Side-chain chemistry in a minibinder for a DUF7296 family protein

How does a helix hold on to a surface where exposed aromatic rings sit among charges and loop amides? It has to cover the rings while offering partners to polar groups that would otherwise face water. That is the problem posed by our target, a DUF7296 family protein from Bacillota, and we approach it with an 86-residue minibinder. The structures here are modelled, so every effect on binding is a prediction rather than a measurement.

Target sequence: MDRTINTKFFTFRQNNSGGYFIINDYVARFVIIEARDANEAISKAIKITKNYSQSCPCCGKRWNLRVNDNDGTDEPMVFNTKIKEKEHKSDFGCETIIYYYNGQKEKLWYKSGN

Starting binder: SARLFGEFLLDVADVFKNYVRKRGLPNASPAELKKIFDAFFEKNRDFLRKSFNNNYPGEFTADILYKLMLEELKKNGKTLKDHVKQ

The binder's first helix runs past the target's R13, N16 and F79, its second passes T81 and D91, and both meet the target's F92. Substitutions are always in the binder, and the residues they contact are the target's. Each mutant is built on, and compared with, the best design so far, initially the starting binder.

1. We begin in the first helix with L10V, where the leucine only grazes the target's R13. The mutant ranks far worse. Valine sits closer against R13, but the binder's D14 loses touch with N15, and its K17 loses a hydrogen bond to N16. A side chain branched so near the backbone may suit this helix poorly.

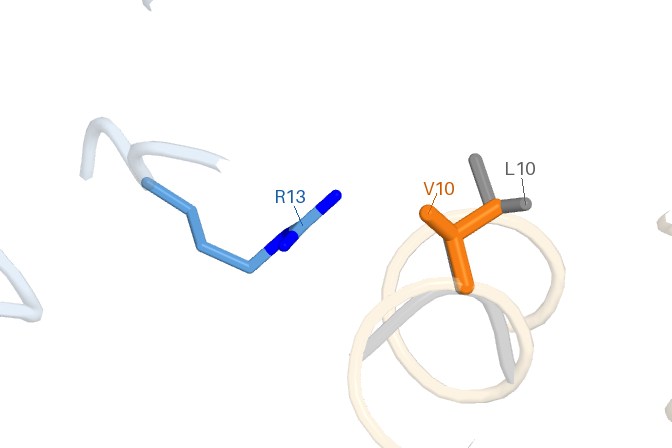
L10V beside the target's R13, with the old side chain gray, the new one orange and target residues blue. In every panel, a dashed line is a polar contact in that particular model; the description keeps to bonds found in a majority of the models.

2. Next, L10W is paired with K17Q, replacing a lysine that hydrogen-bonds to both the side chain and backbone of N16. This design is predicted to bind worse. Tryptophan still only brushes R13, and glutamine gives up the backbone bond. That loss may matter, though either substitution could be responsible.

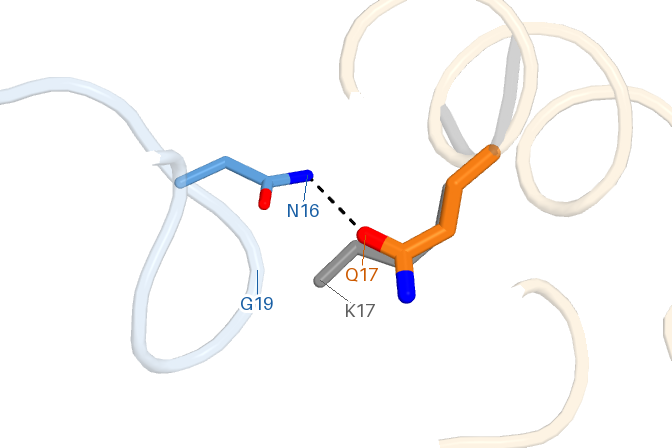
K17Q with the target's N16 and G19.

3. D14E lengthens an aspartate that forms a salt bridge with R13, lies against N15 and N16, and makes a backbone hydrogen bond to N16. The modelled interface deteriorates sharply. Glutamate hydrogen-bonds to N16 but loses R13 and N15, and the binder's K17 and K50 each shed a hydrogen bond. The charge is unchanged, so reach is the likely problem.

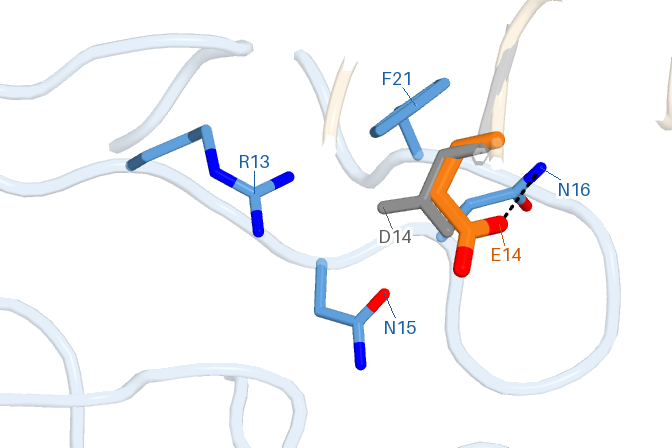
D14E with the target's R13, N15, N16 and F21.

4. In the second helix, N44M replaces an asparagine that touches F92 and hydrogen-bonds to the side chain and backbone of D91. It comes out behind in the prediction. Methionine keeps F92 but cannot supply those bonds, and the binder's V15 and Y19 also lose D91. New nonpolar contacts elsewhere apparently fail to compensate.

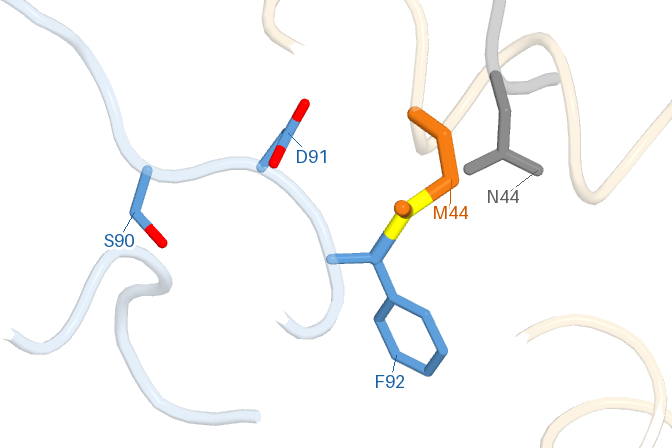
N44M with the target's S90, D91 and F92.

5. V12Y and F47N change the cover over F92, which both original residues touch, with F47 also meeting S90. The pair is expected to reduce affinity greatly. Tyrosine stays on F92, while asparagine leaves it and hydrogen-bonds to S90. The binder's D11 also loses its salt bridge to R13. Crowding by tyrosine and lost nonpolar cover are both plausible causes.

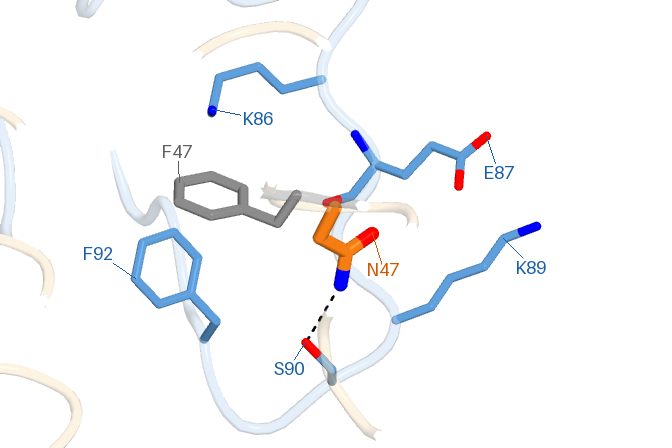
F47N with the target's K86, E87, K89, S90 and F92.

6. Now take K17Y with N54E. The lysine hydrogen-bonds to N16, and the asparagine to T81 and the backbone of N80. This mutant ranks worse. Both replacements merely skim their neighbours, and those bonds disappear. Glutamate cannot donate a hydrogen bond as an amide can, which may contribute, but the two effects cannot be separated.

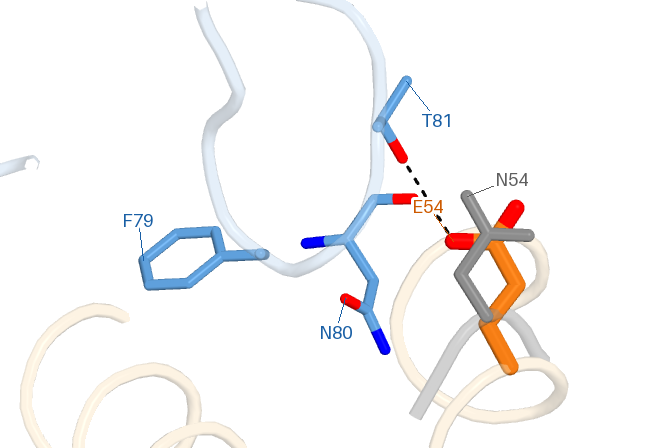
N54E with the target's F79, N80 and T81.

7. K50P removes a lysine that rests on T81 and engages E85 through a salt bridge and a bond to its backbone. The design is predicted to bind worse. Proline scarcely reaches T81 and loses E85. It also lacks the backbone NH that a helix uses, so distortion of the second helix is a likely cost.

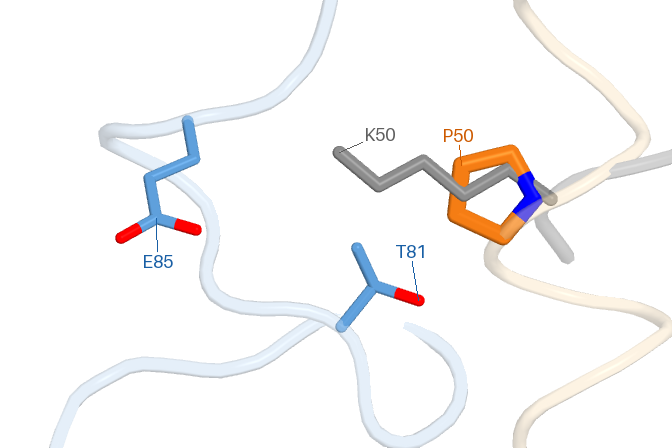
K50P with the target's T81 and E85.

8. Back in the first helix, N18Y replaces an asparagine hydrogen-bonded to N16. The mutant falls far behind in the prediction. Tyrosine leaves N16, lies against G19, Y20 and F21, and hydrogen-bonds to the backbone of G19 and F21. These added contacts do not explain the result, although the small amide's pairing with N16 may be worth more.

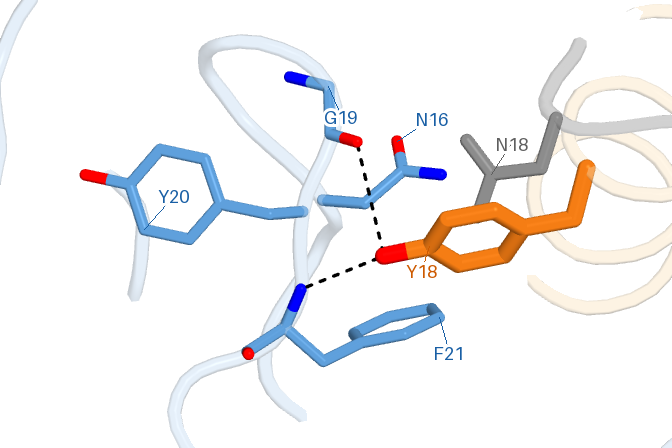
N18Y with the target's N16, G19, Y20 and F21.

9. L4N changes a leucine in only glancing contact with F79 and N80. The modelled interface improves, and we carry N4 forward. Asparagine touches those residues just as lightly. Nearby, the binder's E7 gains a hydrogen bond to N64, and its R3 trades a salt bridge with D71 for a bond to the T11 backbone. The benefit may be indirect, through how this end of the helix settles.

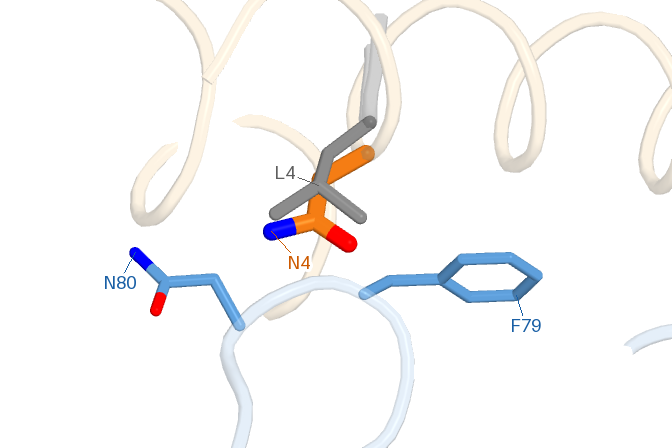
L4N with the target's F79 and N80.

10. K17I, on its own, replaces the lysine that hydrogen-bonds to N16. It is expected to reduce affinity. Isoleucine has no side-chain donor and hardly meets N16. Every replacement tried here loses the bond to the N16 backbone, suggesting that lysine's long reach and terminal amine are useful.

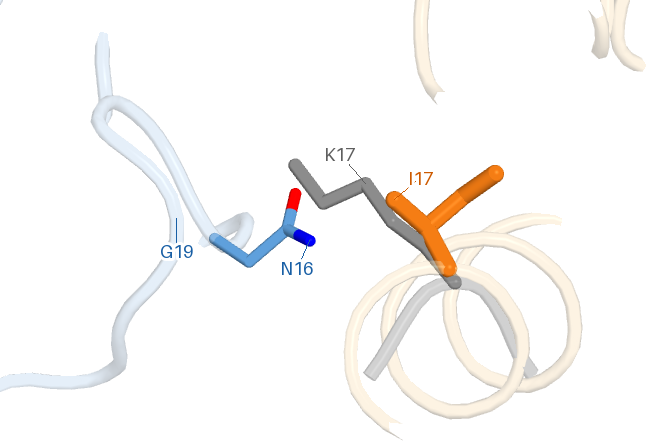
K17I with the target's N16 and G19.

11. V15M and K50W enlarge a valine touching D91 and F92 and the lysine bridging to E85. This design ranks far worse. Methionine contacts R29 and F92, tryptophan contacts T81, K86 and W109, and the binder shifts on the target, its V12 slipping off F92. Added bulk probably disturbs the fit, though we cannot say at which position.

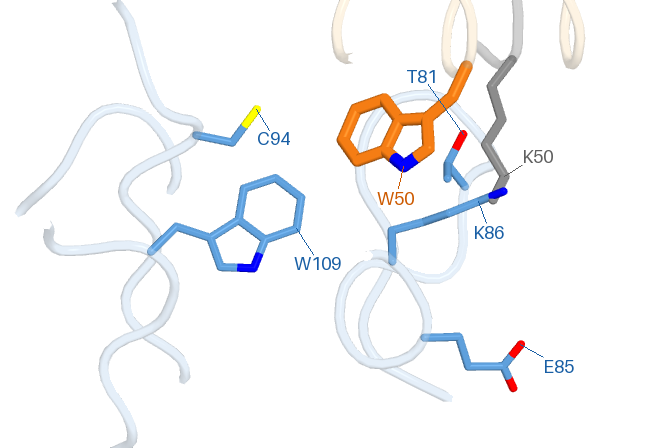
K50W with the target's T81, E85, K86, C94 and W109.

12. N4L restores leucine where asparagine lightly meets F79 and N80, while E7M replaces a glutamate with a salt bridge to R13 and a hydrogen bond to N64. The pair is predicted to bind much worse. Leucine remains peripheral, and methionine lies against R13 and F79 without polar bonds. Undoing the earlier gain probably contributes, as may leaving R13 a nonpolar neighbour.

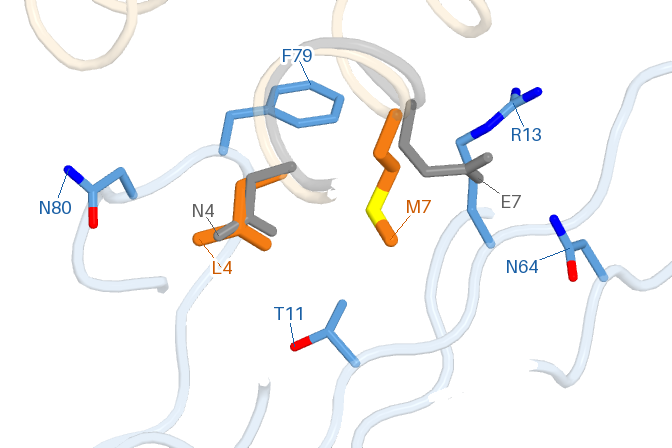
E7M and N4L with the target's T11, R13, N64, F79 and N80.

13. E7Q changes that same glutamate, partner to R13 and N64, and S51D changes a serine resting on F79. The mutant comes out ahead in the prediction, and both substitutions are kept. Glutamine hydrogen-bonds to R13 and touches F79, so a salt bridge from position 7 appears dispensable. Aspartate keeps F79 while adding a hydrogen bond to T81 and a salt bridge to K86. That complementarity could explain the gain, but neither substitution is tested alone.

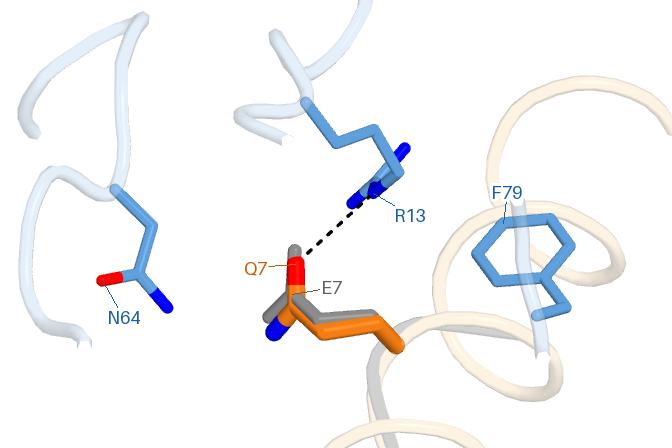
E7Q with the target's R13, N64 and F79.

14. F47Y adds a hydroxyl to a ring that now contacts K86, E87, S90, F92 and C94. The ranking is essentially unchanged, and phenylalanine stays. Tyrosine hydrogen-bonds to K86 and keeps most of these contacts but loses C94, perhaps an even trade.

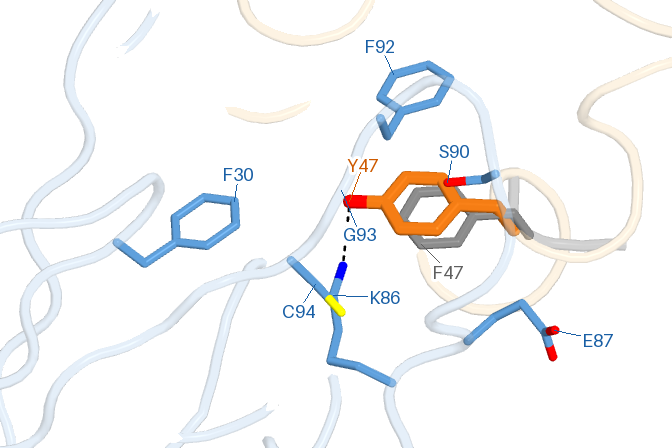
F47Y with the target's F30, K86, E87, S90, F92, G93 and C94.

15. Y19E and F40V replace a tyrosine that just reaches D91 and a phenylalanine lying against F92. The modelled interface deteriorates greatly. Neither new residue holds a lasting contact with the target, and the binder's V15 loses F21. Uncovering F92, bringing an acid toward D91 or loosening the binder's own packing could each contribute.

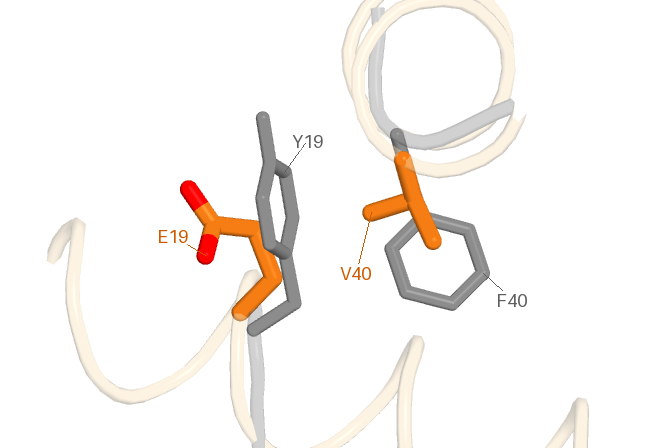
F40V and Y19E, with the old binder laid onto the new pose and no target residue close enough to draw.

16. F47T and K50A shrink the ring spanning K86, E87, S90, F92 and C94, and the lysine touching T81 and E85. The prediction comes out about level, and neither is adopted. Threonine still touches F92 and hydrogen-bonds to S90, while alanine makes no persistent contact. In this setting, the large ring and the E85 salt bridge both seem optional.

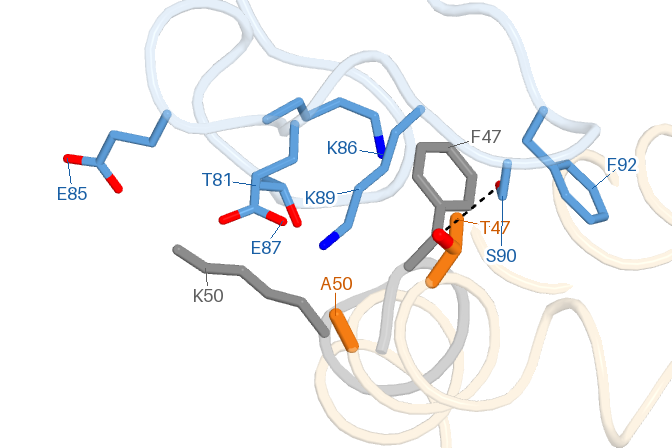
F47T and K50A with the target's T81, E85, K86, E87, K89, S90 and F92.

The best design overall is mutant 13, carrying L4N, E7Q and S51D. It ranks far better than the start, and its interface is predicted with confidence.

Final binder: SARNFGQFLLDVADVFKNYVRKRGLPNASPAELKKIFDAFFEKNRDFLRKDFNNNYPGEFTADILYKLMLEELKKNGKTLKDHVKQ

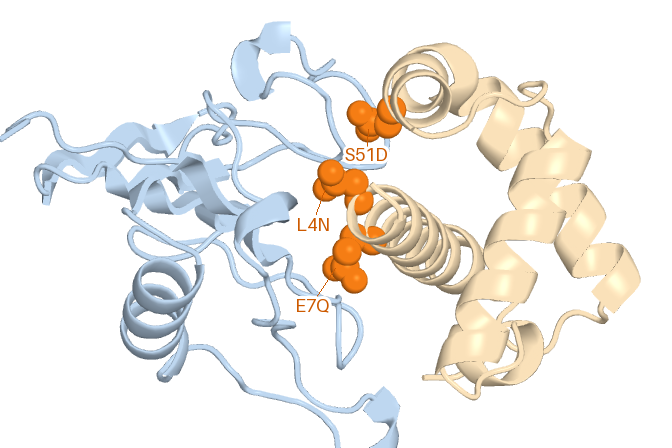
The final complex, with the target pale blue, the binder pale orange and side chains that differ from the start as orange spheres.

So what does this target want? The predictions favor nonpolar cover for its aromatic rings, supplied by the binder's F8 on F79 and by V12, V15, F40, F47 and L48 around F92. They also favor polar groups of the right length: the binder's D11 and D14 facing R13, K17 and N18 facing N16, N44 facing D91, and N54 and N55 near N80. Some of these roles rest on modelled contacts or paired substitutions alone.

The favored additions are an amide at binder position 4 and, taken together, glutamine at 7 and aspartate at 51. Position 47 tolerates tyrosine, or threonine alongside alanine at 50, both of which keep position 47 against the target's F92. The predictions argue against valine at 10, a longer acid at 14, proline at 50 and removing the rings at 19 and 40 together. They also disfavor trading the hydrogen-bonding side chains at 17, 18 and 44 for hydrophobic or aromatic ones, even when that creates new contacts.